Designing a minibinder against a bacterial short-chain dehydrogenase

An exposed strand edge offers backbone groups that need hydrogen-bond partners, while hydrophobic helix faces offer side chains to be shielded from water. This site posed both problems side by side, with a few charges at the rim. The target was a bacterial NAD(P)-dependent dehydrogenase of the short-subunit alcohol dehydrogenase family.

Target sequence, possibly one domain of the protein: MLLDSKVVIVTGAASPRGIGKATAKALAAQGARVVILDLRKEDAESAARDLGEGHLGLACDVTDKAACVAAARAAVGKYGRVDGLINNAGITQPLKTMDIGPDNFDAIIDVNLRGTLYMSQAVICYVPV

Starting binder, 76 residues long: GVRFEKEDGNVRIIIDIDVEPDDDDDIVDVNMPIDVFKKDEDGNERFVVFANHPFKILKSDVDRLEREVLPMIRSQ

Modelled complex:
Amino acid sequence: MLLDSKVVIVTGAASPRGIGKATAKALAAQGARVVILDLRKEDAESAARDLGEGHLGLACDVTDKAACVAAARAAVGKYGRVDGLINNAGITQPLKTMDIGPDNFDAIIDVNLRGTLYMSQAVICYVPV
Amino acid sequence: GVRFEKEDGNVRIIIDIDVEPDDDDDIVDVNMPIDVFKKDEDGNERFVVFANHPFKILKSDVDRLEREVLPMIRSQ
């Protein structure tokens, strides 16, 4: 398996039809142990169970720096390593164009930019070289 | 597009901002991949983080987007 024994964190990956969960399934199919992060614990755990045995689901709001640190520590605590991170949590577009406005911009910056950097910072120290 | 790059120890962060017109004149489509690499002792880089979420913002907010990236890239 291309990713046998590797541990990969995927954020925003609990939606059954989302790209994040499809990515997590592909990683698991290549032998990876996958840590699914999402806002709701129940959703993240259910998505991890759907991948098969040996995966982990955790609640994590990526806009909360302390939550990102806690999630990275939990992944290392369970598997002893983290080899990669897929920052799939993100705001892509509203359902309707008329919903685009100042609040939309702030939310995008929070999740897509700040959240991505927070989660990356929390994980990078554990990634082996 | 506009590219921001920072290297901090053995970690390199690249943020690309690519803005394209939307059918709505007041809207732009943004593609902003964020890539993070980590170097080993020999200087070889591993790609360890990927984030790319195309999104739409007001055209008037494009300058704000670039201003938000700068402080996150610059060291303290």

All structures and binding effects here were computed, and experiments might show otherwise.

In the starting model, the binder's fourth strand paired with target L85 and N87, its helix lay against target F105, L113 and L117, and its third strand reached target I124 and V129. Each trial mutated the baseline, the best binder so far, and mutations were carried forward only where stated.

1. If R to V at position 64 were tested, it should come out level with the baseline. Valine in the binder's helix still touched target F105 but gave up arginine's salt bridge to target D106. A new bridge from binder E68 to target R114 may have compensated.

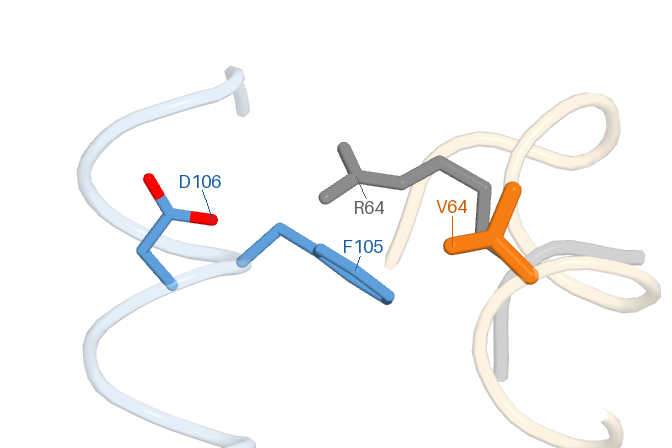
R to V at position 64 beside target F105 and D106, with the old side chain gray, the new one orange and target residues blue. Only one of the repeated predictions is pictured each time, with dashes for its possible hydrogen bonds; some don't hold up in repeat predictions, and the text doesn't count them.

2. In silico, affinity declined with V to Y at position 69. This helix valine had rested against target L113. Tyrosine also reached target F105 and I109 and hydrogen bonded to target D106, so the bulky ring perhaps cost more to accommodate than its extra contacts repaid.

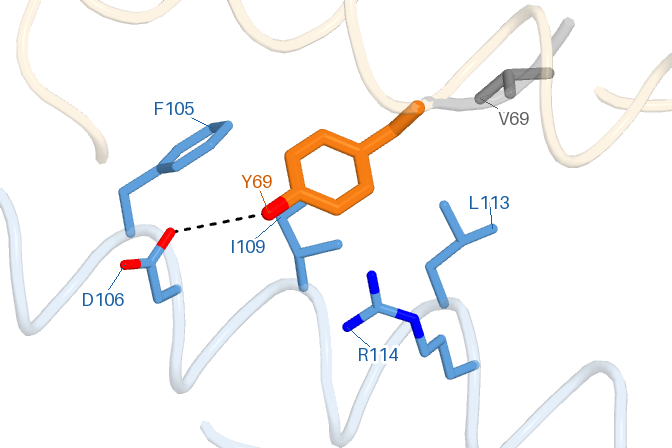
V to Y at position 69 near target F105, D106, I109 and L113, with the old binder laid onto the new pose.

3. The predicted affinity class for M to A at position 72 was improved. Methionine had stretched from the helix across target L113, R114 and L117. Alanine kept only the L113 contact, while binder E68 gained a salt bridge to target R114. A smaller side chain may have let the helices settle together. This variant became the baseline.

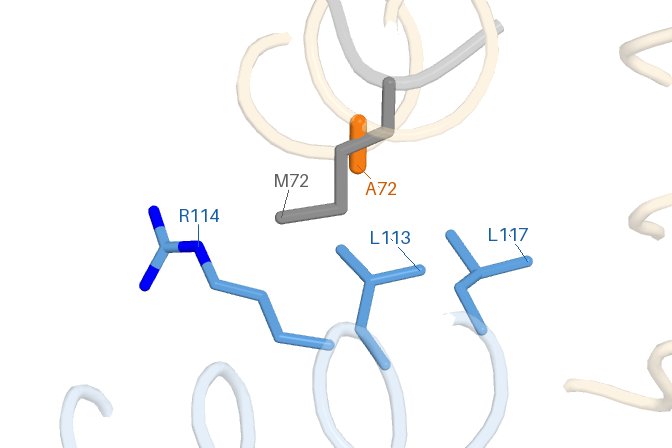
M to A at position 72 beside target L113, R114 and L117.

4. If I to T at position 27 and A to E at position 72 were tested together, they should fall far behind the baseline. Binder residue 27, in the third strand, moved from target I100 to T97. Glutamate traded packing against target L113 for a salt bridge to target R114, and backbone bonds to target L85 and N87 disappeared. That lost pairing plausibly outweighed the bridge, though neither mutation could be blamed alone.

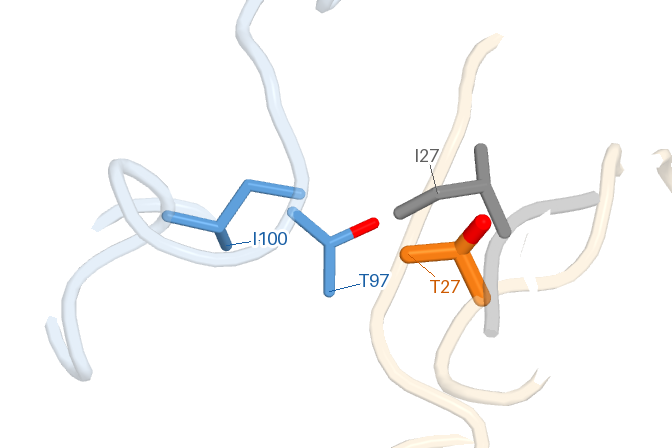
I to T at position 27 beside target T97 and I100.

5. In silico, affinity with I to M at position 13 and N to H at position 52 was on par with the baseline. Methionine in the second strand made firmer contact with target L117, while histidine in the fourth grazed target N87 from a previously unengaged position. These additions brought no evident net benefit.

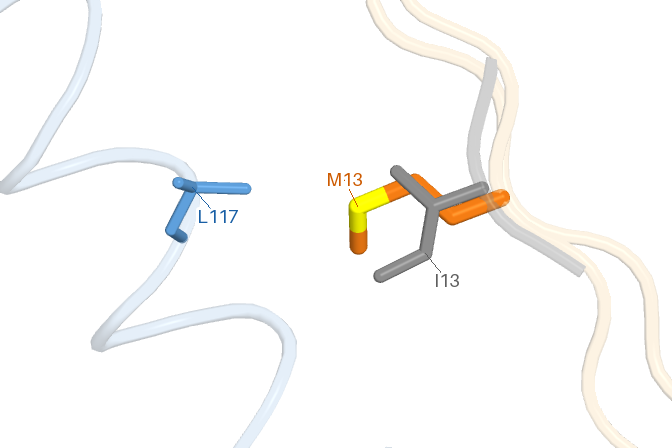
I to M at position 13 beside target L117.

6. For K to M at position 38 with H to S at position 53, predicted affinity was severely compromised. The third-strand lysine had hydrogen bonded to the backbone of target I124 and V127, a job methionine's side chain cannot do. Serine in the fourth strand lost histidine's contacts with target N88 and G90. The binder shifted, and either loss could have contributed.

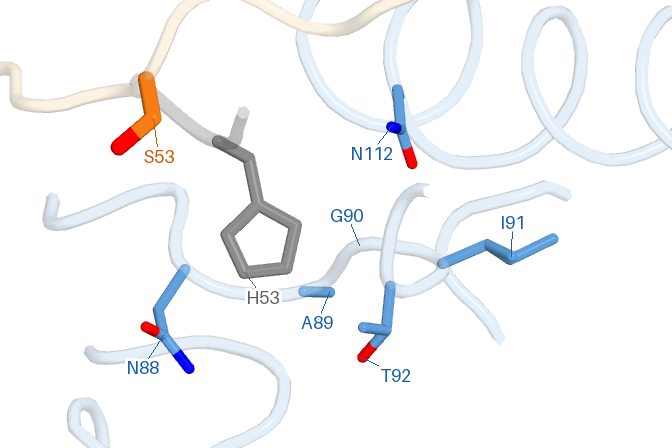
H to S at position 53 near target N88, G90 and N112.

7. If tested, P to V at position 33 with F to Y at position 50 should come out ahead of the baseline. Binder residue 33, in the third strand, had no steady target contact in either form, and residue 50 kept its backbone bonds to target L85 and N87. Elsewhere, binder R46 gained a salt bridge to target D83, and binder H53 a hydrogen bond to the backbone of target N112. The benefit therefore seemed indirect, and both mutations entered the baseline.

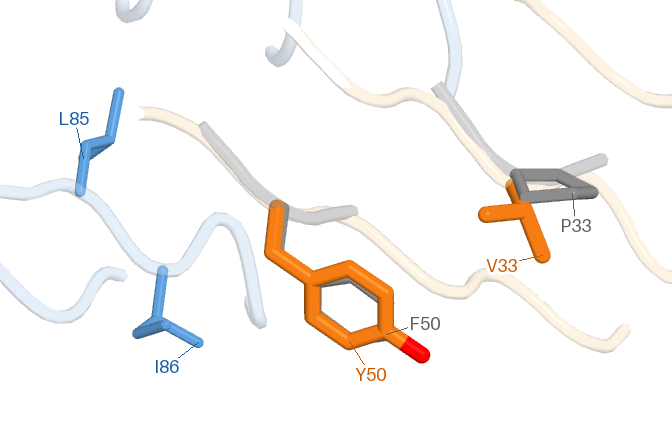
P to V at position 33 and F to Y at position 50, with target L85 and I86.

8. In silico, affinity declined steeply with V to M at position 48 and Y to F at position 50. Both fourth-strand positions lost their backbone bonds to the target strand, and methionine also lost valine's packing against target I124 and V127. Phenylalanine had supported pairing earlier, so suspicion fell on methionine, which is longer and less inclined to form strands than valine.

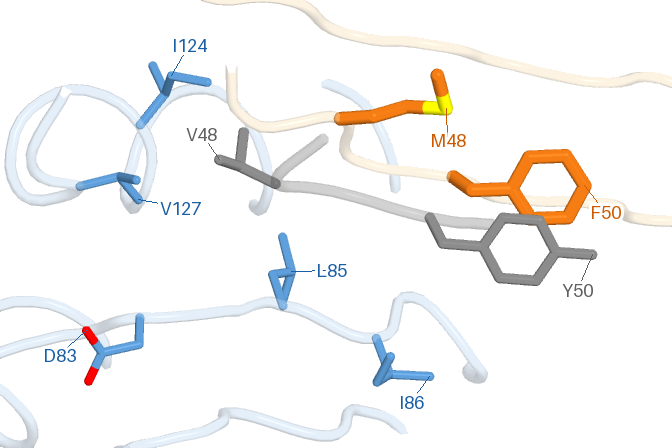
V to M at position 48 and Y to F at position 50 near target L85, I124 and V127.

9. The predicted affinity class for Y to I at position 50 was compromised. Backbone bonds to target L85 and N87 gave way to glancing contact, and binder R46 lost its hold on target D83. Isoleucine generally suits strands, so an aromatic ring here may have helped to seat this one.

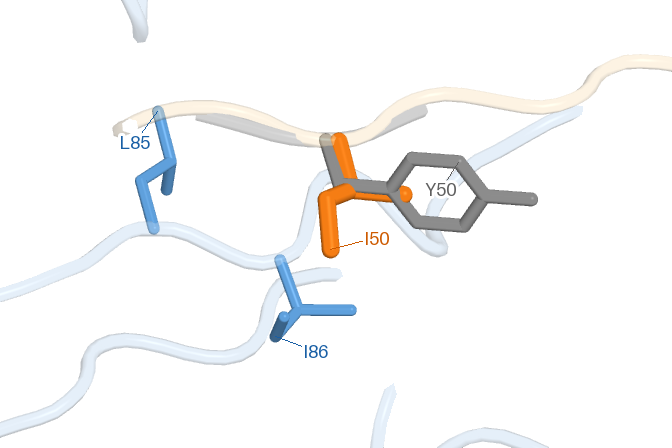
Y to I at position 50 beside target L85 and I86.

10. If V to L at position 11 and D to N at position 61 were tested together, they should trail the baseline. Leucine in the second strand still met target I124, and asparagine in the helix kept target F105 while adding a hydrogen bond to target D103. However, binder D24, D26 and I27 all let go of target T97, possibly a poor exchange.

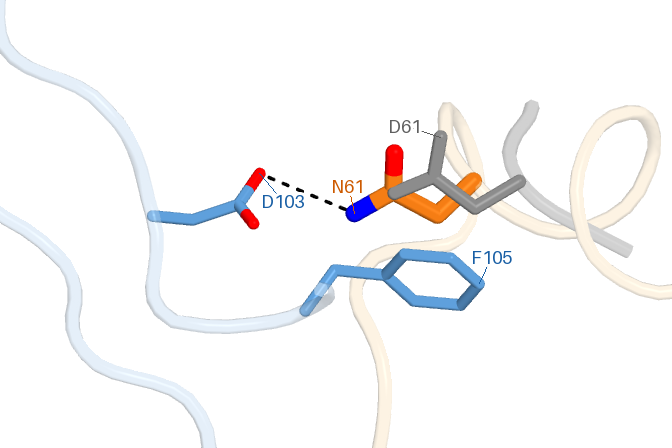
D to N at position 61 beside target D103 and F105.

11. In silico, affinity fell far below the baseline with H to N at position 53. Histidine had hydrogen bonded to target T116 and the backbone of target N112. Asparagine still touched N112 but made neither bond. This single mutation suggested that polarity was insufficient without the reach and geometry of the imidazole ring.

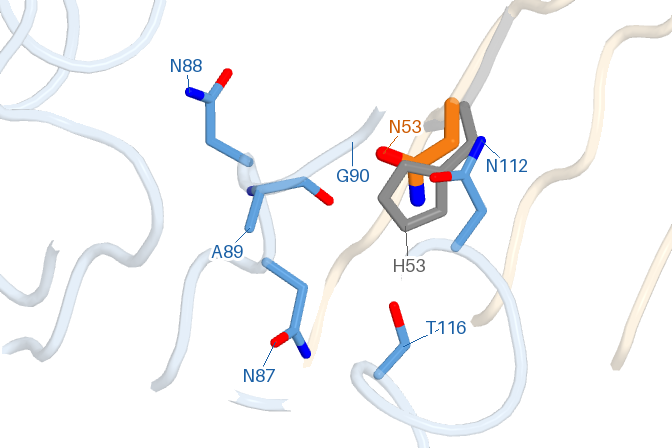
H to N at position 53 near target N87, N112 and T116.

12. For R to Q at position 46 with Y to F at position 50, predicted affinity was essentially unaltered. Glutamine in the fourth strand lost arginine's bonds to target D83 and P128, while phenylalanine kept the pairing with target L85 and N87. Apparently both that salt bridge and the tyrosine hydroxyl were dispensable, which strengthened the case against methionine in trial 8.

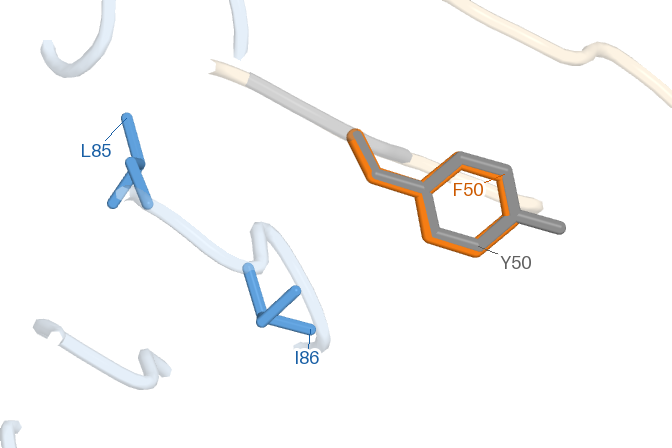
Y to F at position 50 beside target L85 and I86.

13. If tested, D to L at position 61 with A to L at position 72 should finish behind the baseline. Binder residue 61 stayed against target F105, while L72 regained the contacts with target R114 and L117 that methionine once made. This fitted a preference for less bulk at position 72, although the other mutation could also have been responsible.

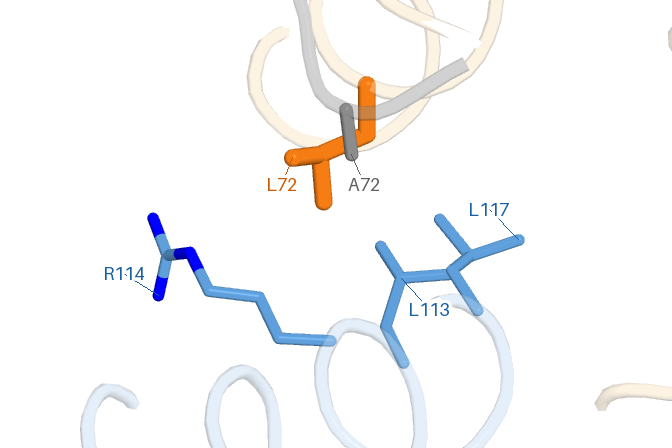
A to L at position 72 beside target L113, R114 and L117.

14. In silico, affinity dropped sharply with D to I at position 61 and E to L at position 68. Both helix positions still touched target F105, but leucine lost glutamate's salt bridge to target R114 and its contact with target I109. Binder F55 and K56 also parted from target T92. Extra hydrophobicity seemed a poor substitute for these interactions.

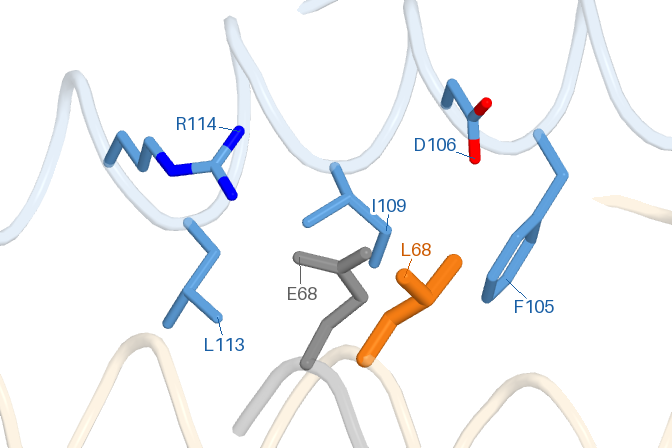
E to L at position 68 near target F105, I109 and R114.

15. The predicted affinity class for I to V at position 14 was unaltered. Neither side chain at this second-strand position made steady contact with the target, and the binder apparently tolerated the loss of one carbon.

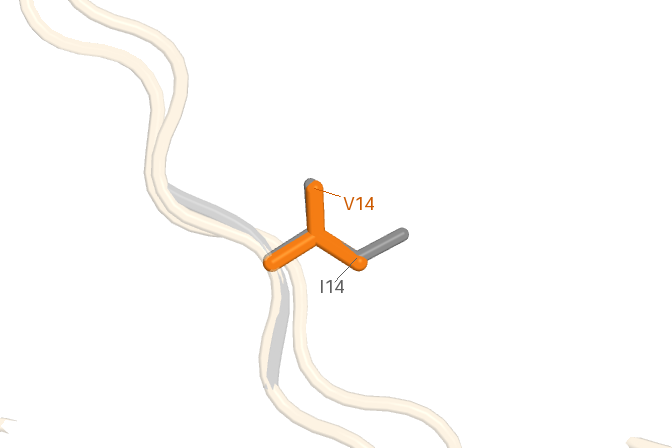
I to V at position 14, with no target residue close enough to draw.

16. If E to D at position 7 were tested, it should come out ahead of the baseline. This first-strand position had no steady target contact before or after. Binder V11 lost contact with target I124, as did binder D24 and D26 with target T97, so the contacts did not explain the gain. The mutation joined the baseline.

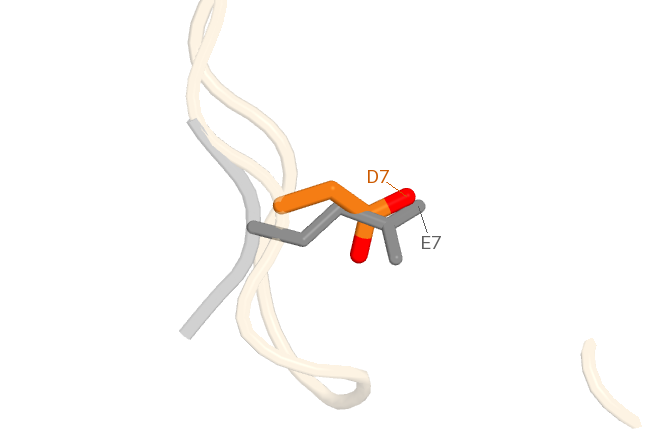
E to D at position 7, with no target residue close enough to draw.

17. In silico, affinity declined greatly with K to A at position 38 and R to V at position 46. Alanine still touched target I124 but lost lysine's hydrogen bonds, and valine lost arginine's links to target D83 and P128. Pairing with target L85 and N87 also came apart. Since arginine had been replaceable in trial 12, losing lysine was the likelier cause, though it was not isolated.

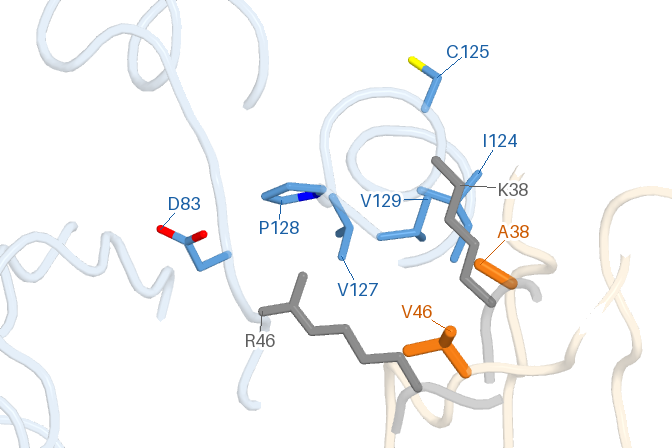
K to A at position 38 and R to V at position 46 near target D83, I124, V127 and P128.

18. For D to G at position 40 with R to E at position 64, predicted affinity was compromised. Glycine in the third strand only brushed target V129, where aspartate had packed. Glutamate kept target F105 but placed a negative charge beside target D106, the former salt-bridge partner. Neutral valine had been tolerated there, so repulsion was a plausible cause, as was glycine's flexibility.

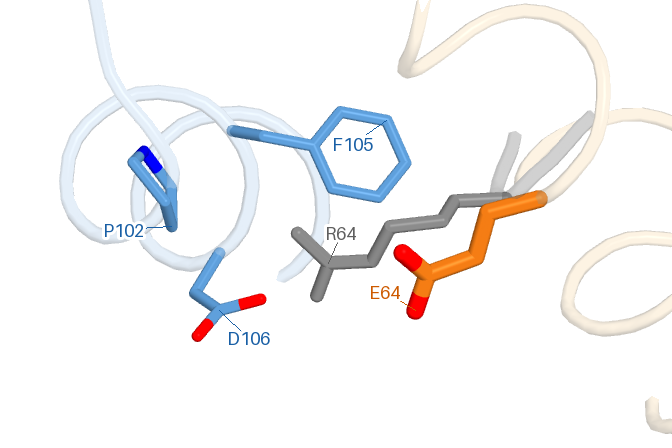
R to E at position 64 near target P102, F105 and D106.

19. If K to E at position 39 and A to G at position 72 were tested together, they should land far behind the baseline. Binder residue 39, in the third strand, skimmed target V129 in both forms. Glycine lost alanine's contact with target L113, and binder E68 came off target F105 and I109. Glycine may have loosened the helix, though the charge reversal could also have mattered.

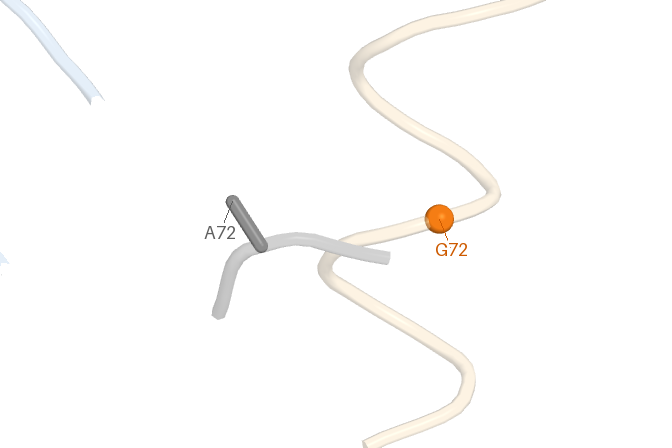
A to G at position 72, with the old binder laid onto the new pose and no target residue close enough to draw.

The best design was that of trial 16, predicted to bind far better than the start. It carried E to D at position 7, P to V at position 33, F to Y at position 50 and M to A at position 72.

Final binder: GVRFEKDDGNVRIIIDIDVEPDDDDDIVDVNMVIDVFKKDEDGNERFVVYANHPFKILKSDVDRLEREVLPAIRSQ

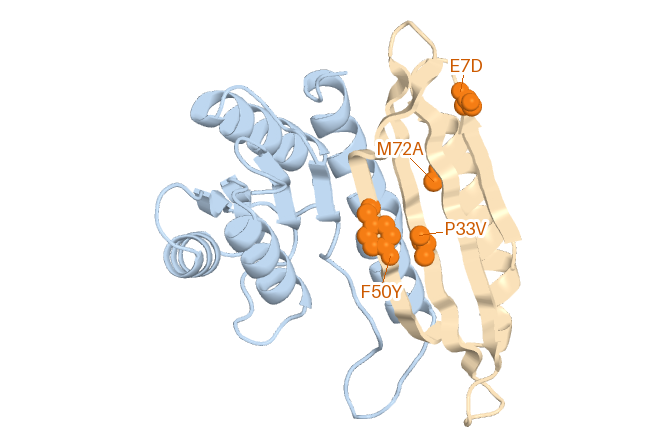
The whole final complex, with the target pale blue, the binder pale orange and side chains that differ from the start as orange spheres.

The predictions favored a binder whose fourth strand stayed paired with target L85 and N87, with valine at binder position 48 and an aromatic residue at 50. They also favored histidine at 53, bonding to target N112 and T116, and probably lysine at 38, bonding to the backbone of target I124 and V127. On the binder's helix, they preferred compact valine at 69 and alanine at 72 against target L113. Paired mutations more tentatively supported aspartate at 61 and glutamate at 68, the latter opposite target R114.

The changes to avoid, by these predictions, were those that disturbed strand pairing or added bulk at binder positions 69 and 72, and probably also glycine or glutamate at 72 and a negative charge at 64 facing target D106.